Substitutions in an antibody Fv against a DUF192 domain-containing protein

The target is a DUF192 domain-containing protein from an Actinomycetes bacterium: MTPSVVLEPGGVVLATRVRRARTLRERTRGLVGAPELVPGECLWIERPAHSLPGDAVHTFGMRYAVDVLFCDRDGGVRHVIHGLRPGRVSRFVPGARYVLELPAGTLDNDLAPGGRIIID

The starting Fv, numbered sequentially along each chain, is: VH: EVQLVESGGGLVRPGRSLRLSCTVSGFTFSDYFMSWVRQAPGKGLEWISFITSKAYGLTKEYAASVKGRFTISRDDSKNIAYLQMNSLKTEDTAVYYCTRLGIRLDIEESAPYMDVWGQGTTVTVSS VL: DIQMTQSPSSLSASVGDRVTITCRTSQDVSNFLAWYQQKPGKAPKLLIFDADYLQTGVPSRFSGSGSGTVFTLTISSLQPEDFAAYYCQQHNDLPWTFGQGTRLEIK

Folding the sequences together gives this model.
């Protein structure tokens, strides 16, 4: 069963299908070589507690843009990137434990740090 | 001191193959992306290929002019990047530079830039 | 592919002059525009990337500006060592492409 990924406050459903990247290999590959994310889908990446600058999100090998949500270990939203284009590296976000990659345009343009994601 | 040293250039006949090496020192090679750029005699610069680091998936990209004929690779244990050039044509005659790609992590999104260049190795393809 | 056009193609100037070189792109490249200097028989040297970010070790007389499709490189007070070829390069989209170059010569 695939739970919903929900942004609180507000109850906004961000995704109903979740791809997980847990192993080092999965985290390194991300979306490379995988089918393009469709509406309602996200990639959920768990980062090591001691993440380094080289753990920044990237889009090398991709052909489409993604929205990116950086979260702490409790699901608190720390940073948001709208429409990270192919061939890019994001800023390094210290303390991010979880990263969600979603189809570009999924995140509200007014979304700012704050709030919390919950898997429901 | 950061150094990139190309080798393996020379005179070859059309249709033959050549392998260029880029030996690096003065930085942690495995952390960096690498690229090749060429410059034909009296002409401008043409990007050929790049390869990301292992942490970024070892992704390879090619210019249309060389795709299917050239292969970029790297051996992090030896601090060497390679360009395998097959089916060489006279229009491949150029000085070939390897370049290191820098990336900023302090801005919202970064695109790689060519921050360090080697001195180049000359490839001449002639009958 | 994004076409890059530099103007002028060549330029004569005197030591102490202010020089401006323009790069026009066929498509919006945001701020992902770099400038290189190349002296005869030498490899290119990065001067500026991200339109206006000066590379470490490059003299402050070099500056860049622009965004989108029009960019400039300015040398505020030309020195003897600045006589070289200059290239713009977009690093926004693959394939990365270079301008045709501007040759800066001593008057």
């Amino acid at each position: 069963m695939t739970p919903s990924v929900v942004l609180e406050p507000g109850g906004v459903v961000l995704a109903t299908r979740v791809r997980r990247a847990r192993t080092l290999r999965e985290r390194t590959r991300g979306l490379v070589g995988a089918p393009e994310l469709v509406p309602g889908e996200c990639l959920w990446i768990e980062r090591p507690a001691h993440s380094l600058p080289g753990d920044a999100v990237h889009t090398f090998g991709m052909r489409y843009a993604v929205d990116v949500l950086f979260c702490d270990r409790d699901g608190g939203v720390r940073h948001v990137i709208h429409g990270l284009r192919p061939g890019r590296v994001s800023r390094f976000v210290p303390g991010a434990r979880y990263v969600l990659e979603l189809p570009a345009g999924t995140l509200d343009n007014d979304l700012a740090p704050g709030g919390r994601i919950i898997i429901d | 001191e950061v150094q990139l040293v190309e080798s393996g250039g020379g005179l070859v006949r059309p249709g033959r193959s050549l392998r260029l090496s880029c030996t690096v020192s003065g930085f942690t090679f495995s952390d960096y992306f690498m690229s090749w750029v060429r410059q034909a005699p009296g002409k401008g610069l043409e990007w050929i290929s790049f390869i990301t680091s292992k942490a970024y998936g070892l992704t390879k990209e090619y210019a249309a002019s060389v795709k299917g004929r050239f292969t970029i690779s790297r051996d992090d244990s030896k601090n060497i990047a390679y360009l395998q050039m097959n089916s060489l044509k006279t229009e491949d005659t150029a000085v070939y530079y390897c370049t290191r790609l820098g990336i900023r992590l302090d801005i919202e999104e970064s695109a790689p830039y060519m921050d360090v260049w080697g001195q180049g190795t000359t490839v001449t393809v002639s009958s | 592919d994004i076409q890059m056009t530099q103007s002028p193609s060549s330029l004569s100037a005197s030591v102490g002059d202010r020089v401006t070189i323009t790069c026009r792109t066929s498509q919006d490249v945001s701020n992902f525009l770099a400038w290189y200097q190349q002296k005869p028989g030498k490899a290119p040297k990065l001067l500026i990337f991200d339109a206006d970010y000066l590379q470490t070790g490059v003299p402050s007389r070099f500056s860049g500006s622009g965004s989108g499709t029009v960019f400039t490189l300015t040398i505020s007070s030309l020195q003897p060592e600045d006589f070289a070829a200059y290239y713009c390069q977009q690093h926004n989209d693959l394939p990365w492409t270079f301008g045709q170059g501007t040759r800066l010569e001593i008057k």

All structures and binding effects here are computed rather than measured, and may be mistaken.

Does heavy-chain Pro112Thr, in CDR-H3, strengthen binding to the target? No, predicted binding gets weaker, and the starting design remains the parent, the design on which the next candidate is built. Threonine rests against target Phe60 just as proline does, while elsewhere heavy-chain Glu108 leaves target Ile81 and heavy-chain Tyr56 gains a hydrogen bond to the backbone of target Pro53. Proline's rigid ring may help shape the loop in a way that threonine cannot.

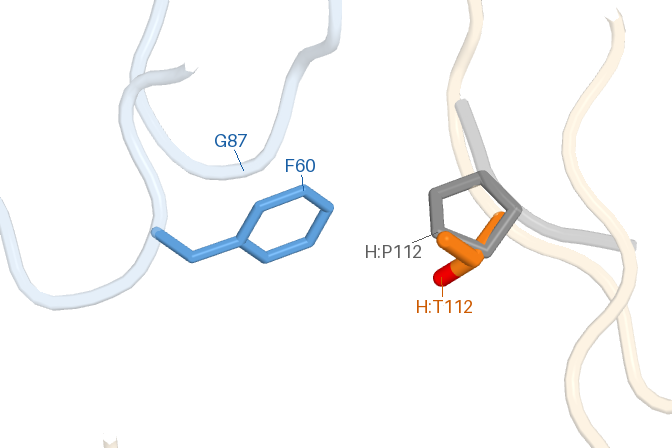
Heavy-chain Pro112Thr, with the old side chain in gray, the new one in orange, and target Phe60 and Gly87 in blue. Throughout, dashed lines are the polar contacts of just the one model drawn; the discussion ignores those that don't recur across predictions.

Is heavy-chain Thr52Leu, in CDR-H2, a neutral change as far as binding goes? Yes, it is predicted to be neutral, so the parent stays. The larger leucine keeps threonine's contact with target Phe60 and also reaches target His58. However, heavy-chain Phe33 trades target Phe60 for Val89, and contacts with target Arg85 and Arg88 are lost, so gains and losses may cancel.

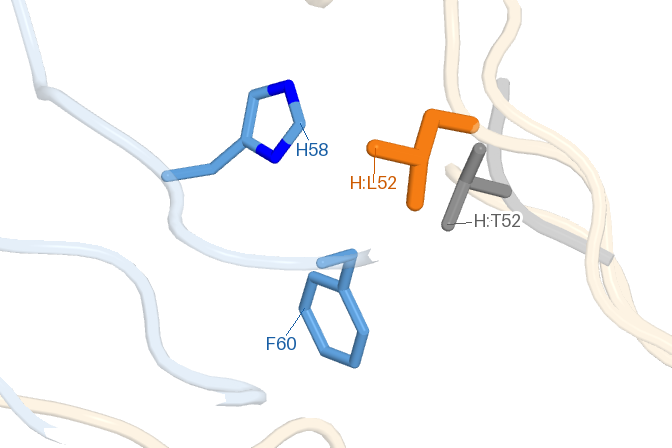
Heavy-chain Thr52Leu beside target His58 and Phe60.

If I may ask, does heavy-chain Ala55Leu reduce how well the binder holds onto the target? No, the modelled hold is unaffected, and alanine stays. This CDR-H2 alanine only grazes target Thr28, whereas leucine lies against target Gly54. A glycine offers little surface to bury, which may be why the added bulk earns nothing.

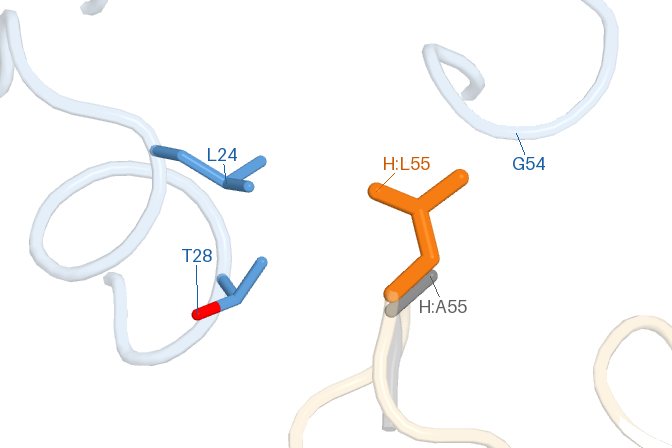
Heavy-chain Ala55Leu with target Leu24, Thr28 and Gly54.

How does heavy-chain Glu108Asp, in CDR-H3, rate as a modification? Beneficial, by the prediction, and this candidate becomes the parent. Glutamate hydrogen-bonds to target His79, touches Ile81 and pairs its backbone with that of Arg91. Aspartate keeps the first two contacts, also packs against His79, and meets Arg91 through a salt bridge instead. The shorter side chain seems to place its charge better for that arginine. Nearby, heavy-chain Asp106 and Glu109 gain hydrogen bonds to target Arg91 and Arg85 respectively, although light-chain Asn92 and Asp93 let go of Arg85.

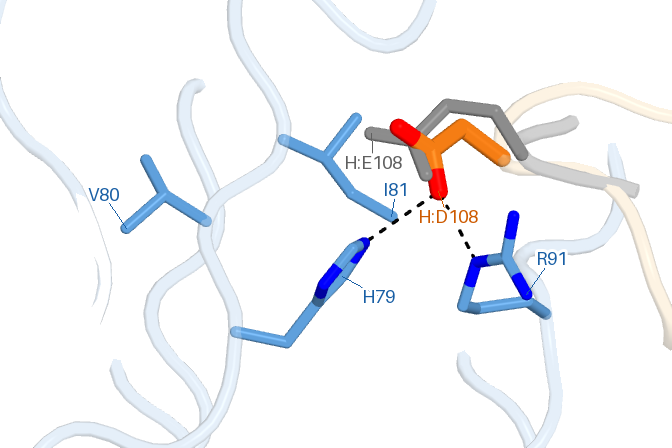
Heavy-chain Glu108Asp with target His79, Val80, Ile81 and Arg91.

Does heavy-chain Ala55Ser strengthen binding? No, computed binding stays about the same, and the parent is unchanged. Like alanine, serine only brushes target Thr28 and Gly54, and its hydroxyl finds no hydrogen-bond partner on the target. Together with the leucine result, this suggests a tolerant position at the rim of the interface.

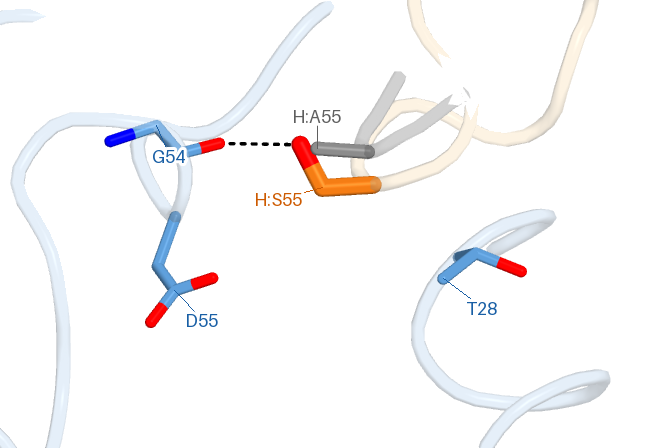
Heavy-chain Ala55Ser near target Thr28, Gly54 and Asp55.

Are heavy-chain Ile103Val and Ile107Val, made together in CDR-H3, neutral for binding? No, the pair is predicted to be beneficial, and both pass into the new parent. Each side chain loses one carbon while staying hydrophobic and beta-branched. Position 103 still rests on target Val89, and position 107 keeps its backbone hydrogen bond to target Arg91. Heavy-chain Tyr56 gains contact with target Phe60, but the contacts at the substituted positions do not explain the improvement, and neither valine can be credited alone.

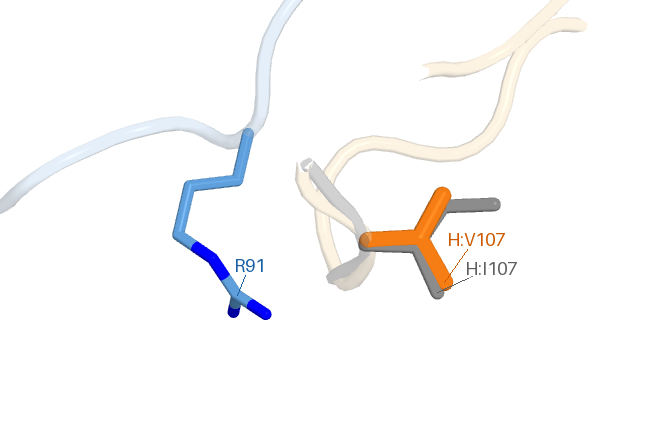
Heavy-chain Ile107Val beside target Arg91.

Might heavy-chain Gly57Tyr, in CDR-H2, loosen the binder's hold? No, the predicted hold is much the same, so glycine remains. Glycine scarcely reaches target Thr28, while tyrosine lies across target Thr28, Arg29 and Val32. Covering more surface is not automatically a gain, and here the cost of replacing a flexible glycine may offset it.

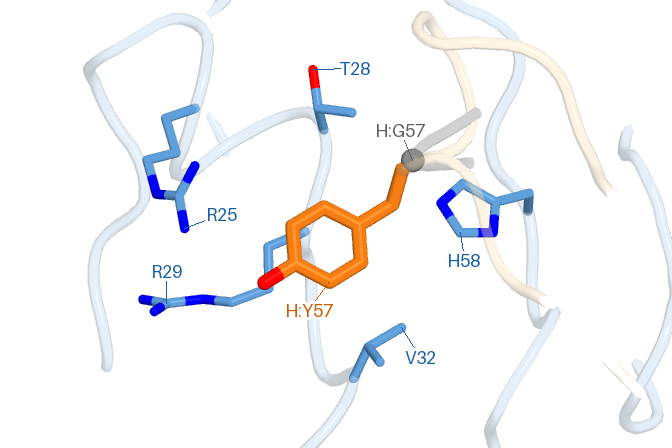
Heavy-chain Gly57Tyr with target Arg25, Thr28, Arg29, Val32 and His58.

How do heavy-chain Tyr56Asn and Gly57Gln rate together? Harmful, most likely: predicted binding falls, and neither is kept. In the parent, Tyr56 spans target Gly54, His58, Phe60 and Val89, but the small, polar asparagine retains only His58. Glutamine adds contact with target Thr28 and Arg29, including a hydrogen bond to the Thr28 backbone. Losing the aromatic ring plausibly outweighs those additions, though this candidate does not separate the two substitutions.

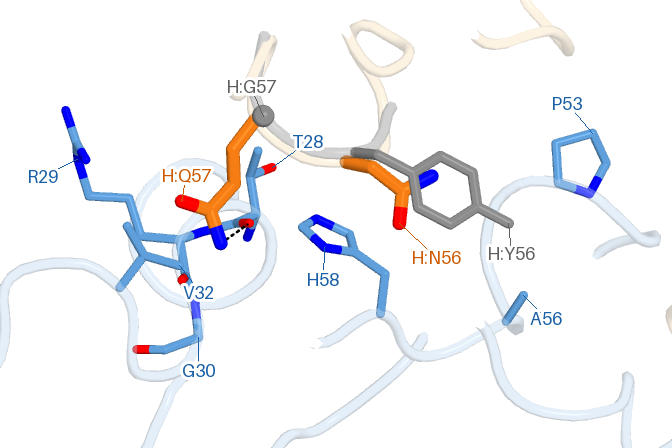
Heavy-chain Tyr56Asn and Gly57Gln among target residues including Thr28, Arg29 and His58.

Does heavy-chain Phe33Met, in CDR-H1, strengthen binding? Yes, it strengthens predicted binding, and methionine is carried into the new parent. Phenylalanine touches target Phe60 and Val89, whereas methionine touches only Phe60, and heavy-chain Tyr56 also loses target Gly54. The contacts alone therefore do not account for the gain. A flexible hydrophobic chain may fit the crowded space around target Phe60 more comfortably than a rigid ring.

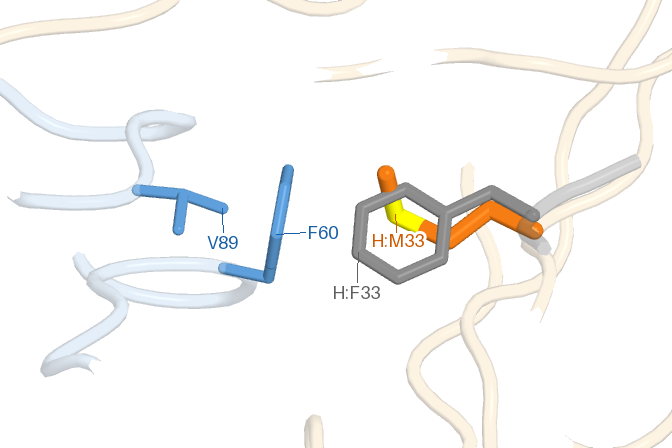
Heavy-chain Phe33Met with target Phe60 and Val89.

Is heavy-chain Tyr56Phe a neutral change? Yes, it is neutral in the prediction, and the parent keeps tyrosine. Phenylalanine preserves the packing against target His58, Phe60 and Val89. The hydrogen bond from this position's backbone to His58 disappears, as does a salt bridge between heavy-chain Glu61 and target Arg63, without evident cost. The ring appears to matter more than its hydroxyl.

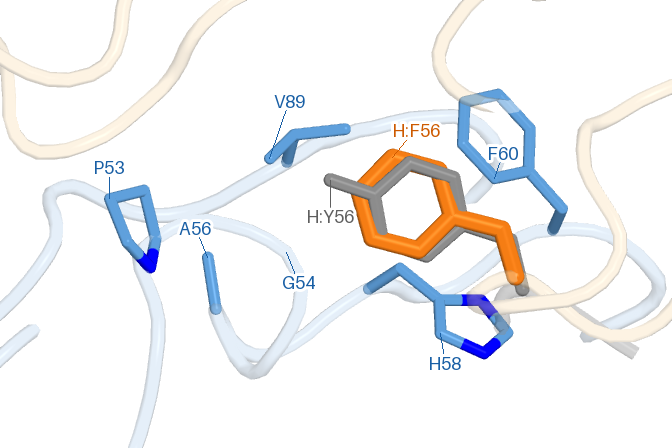
Heavy-chain Tyr56Phe among target residues including His58, Phe60 and Val89.

May I ask whether heavy-chain Thr52Tyr with Tyr56Asn reduces the hold on the target? Yes, the modelled hold is reduced, and the parent stands. The new Tyr52 touches target His58 as well as Phe60, but Asn56 gives up target His58, Phe60 and Val89 and merely skims Thr28. Heavy-chain Glu61 also loses target Arg63, and light-chain Ser30 its hydrogen bond to target Arg85. A ring at 52 apparently cannot stand in for the one at 56, although asparagine is again not tested alone.

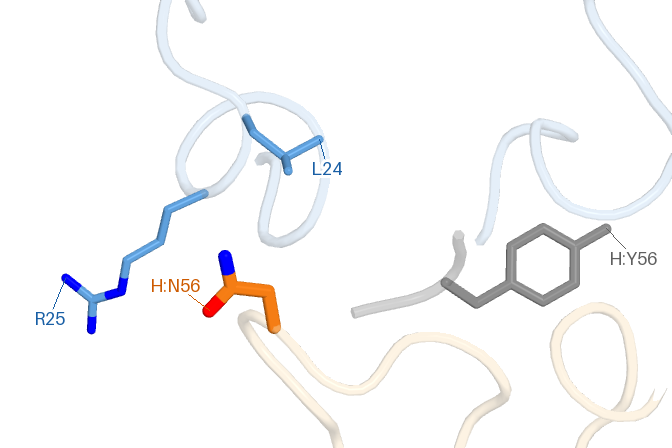
Heavy-chain Tyr56Asn, with the old binder laid onto the new pose, near target Leu24 and Arg25.

How does light-chain Phe32Tyr, in CDR-L1, rate? Neutral, as far as the prediction goes, and it is not adopted. Either ring lies against target Arg88, a common pairing of an aromatic face with arginine, and the added hydroxyl makes no hydrogen bond to the target. Heavy-chain Glu109 packs more closely against target Arg85 while heavy-chain Glu61 loses its salt bridge, with little net effect.

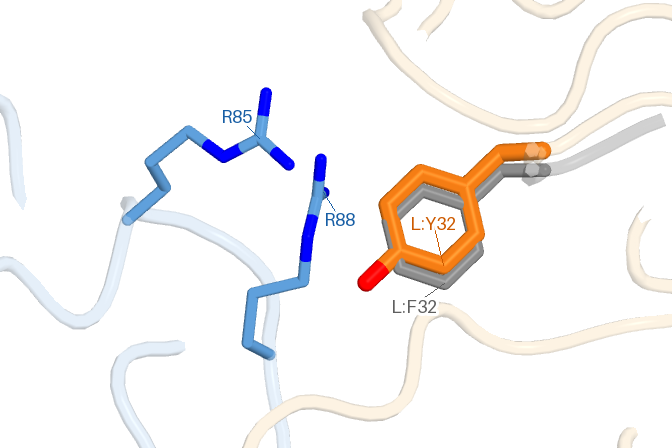
Light-chain Phe32Tyr beside target Arg85 and Arg88.

Does heavy-chain Asp108Ser strengthen binding? No, computed binding gets weaker, so aspartate stays. Serine loses the contacts with target His79 and Ile81 and the salt bridge to Arg91, leaving a backbone hydrogen bond to that arginine. Heavy-chain Asp106 also loses its bond to Arg91, and heavy-chain Glu109 its hydrogen bond and salt bridge to target Arg85. Both serine and glutamate lack the Arg91 salt bridge and fare worse than aspartate, suggesting that this position needs a negative charge at a particular reach.

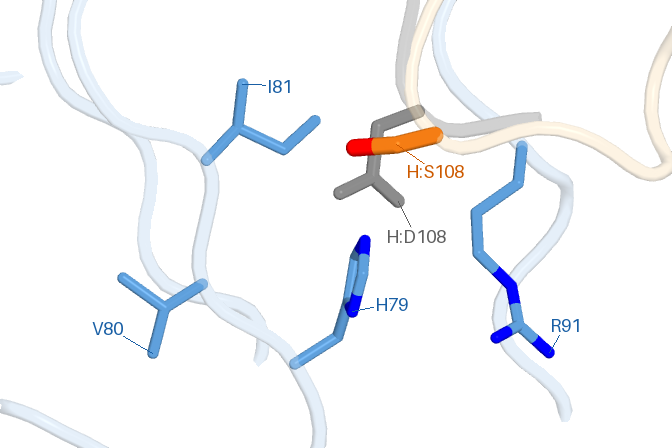
Heavy-chain Asp108Ser with target His79, Val80, Ile81 and Arg91.

Is light-chain Asn92Gln, in CDR-L3, neutral for binding? Yes, it is expected to be, and the parent is retained. The longer amide still hydrogen-bonds to target Arg85, and its backbone still bonds to target Arg88, though the side-chain bond to Arg88 goes. The hydrogen bond from heavy-chain Tyr56 to target His58 and the heavy-chain Glu61 salt bridge go too, so these polar links seem to contribute little.

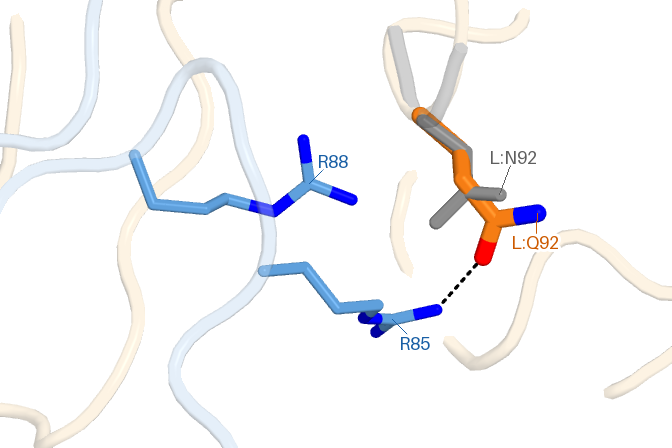
Light-chain Asn92Gln beside target Arg85 and Arg88.

Does heavy-chain Ser110Gly, in CDR-H3, reduce how well the binder holds on? No, the predicted hold is unaffected, and serine remains. Both residues make a backbone-to-backbone hydrogen bond with target Val89. Such a bond needs no side chain, which probably explains the tolerance.

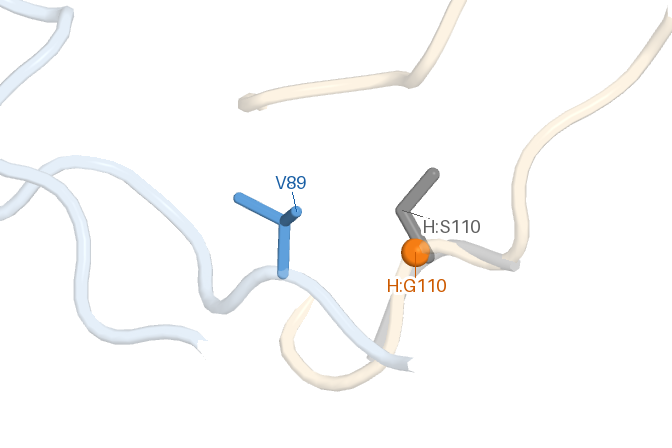
Heavy-chain Ser110Gly beside target Val89.

How does heavy-chain Val103Pro rate as a modification? Harmful, most likely, and by a large predicted margin, so valine stays. Valine sits against target Val89, but proline hardly reaches it, and the binder shifts on the target. Heavy-chain Thr52, Tyr56 and Thr59 all lose target Phe60, and new contacts, such as heavy-chain Met33 with target Val89, do not make up for it. Proline restricts the backbone and has no amide hydrogen, so it may distort a loop that accommodates either isoleucine or valine.

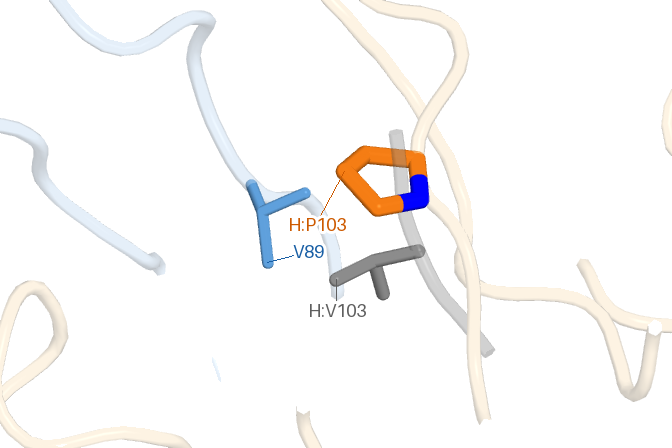
Heavy-chain Val103Pro beside target Val89.

Which design comes out best overall? It carries heavy-chain Phe33Met, Ile103Val, Ile107Val and Glu108Asp, is predicted to bind far better than the start, and has a confidently modelled interface. Its sequence is: VH: EVQLVESGGGLVRPGRSLRLSCTVSGFTFSDYMMSWVRQAPGKGLEWISFITSKAYGLTKEYAASVKGRFTISRDDSKNIAYLQMNSLKTEDTAVYYCTRLGVRLDVDESAPYMDVWGQGTTVTVSS VL: DIQMTQSPSSLSASVGDRVTITCRTSQDVSNFLAWYQQKPGKAPKLLIFDADYLQTGVPSRFSGSGSGTVFTLTISSLQPEDFAAYYCQQHNDLPWTFGQGTRLEIK

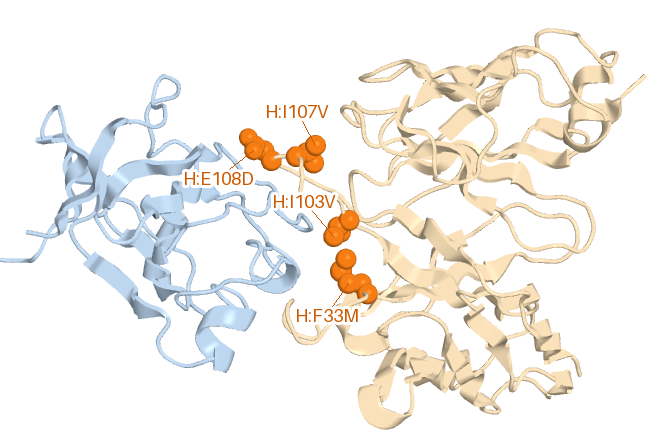
The whole final complex, with the target in pale blue, the binder in pale orange, and the side chains that differ from the start as orange spheres.

What does this target want from a binder? The predictions favor a close, largely hydrophobic fit around target Phe60 and Val89, supplied by heavy-chain Met33, Phe50, Thr52, Tyr56, Thr59, Val103 and Pro112. They prefer methionine to phenylalanine at 33 and proline to threonine at 112, and accept either tyrosine or phenylalanine at 56. Valines at heavy-chain 103 and 107 are favored as a pair.

They also favor a CDR-H3 whose backbone pairs with target Val89, Arg91 and Phe92 and whose acidic side chains meet the target's arginines: the short heavy-chain Asp108 at Arg91, and heavy-chain Glu109, which is not itself varied, at Arg85 and Arg88. An aromatic ring at light-chain 32 and an amide at light-chain 92 complete that patch.

The predictions argue against proline at heavy-chain 103, serine at 108, and combinations that remove the ring at 56. Extra bulk at heavy-chain 52, 55 or 57 adds contact but brings no predicted gain in binding.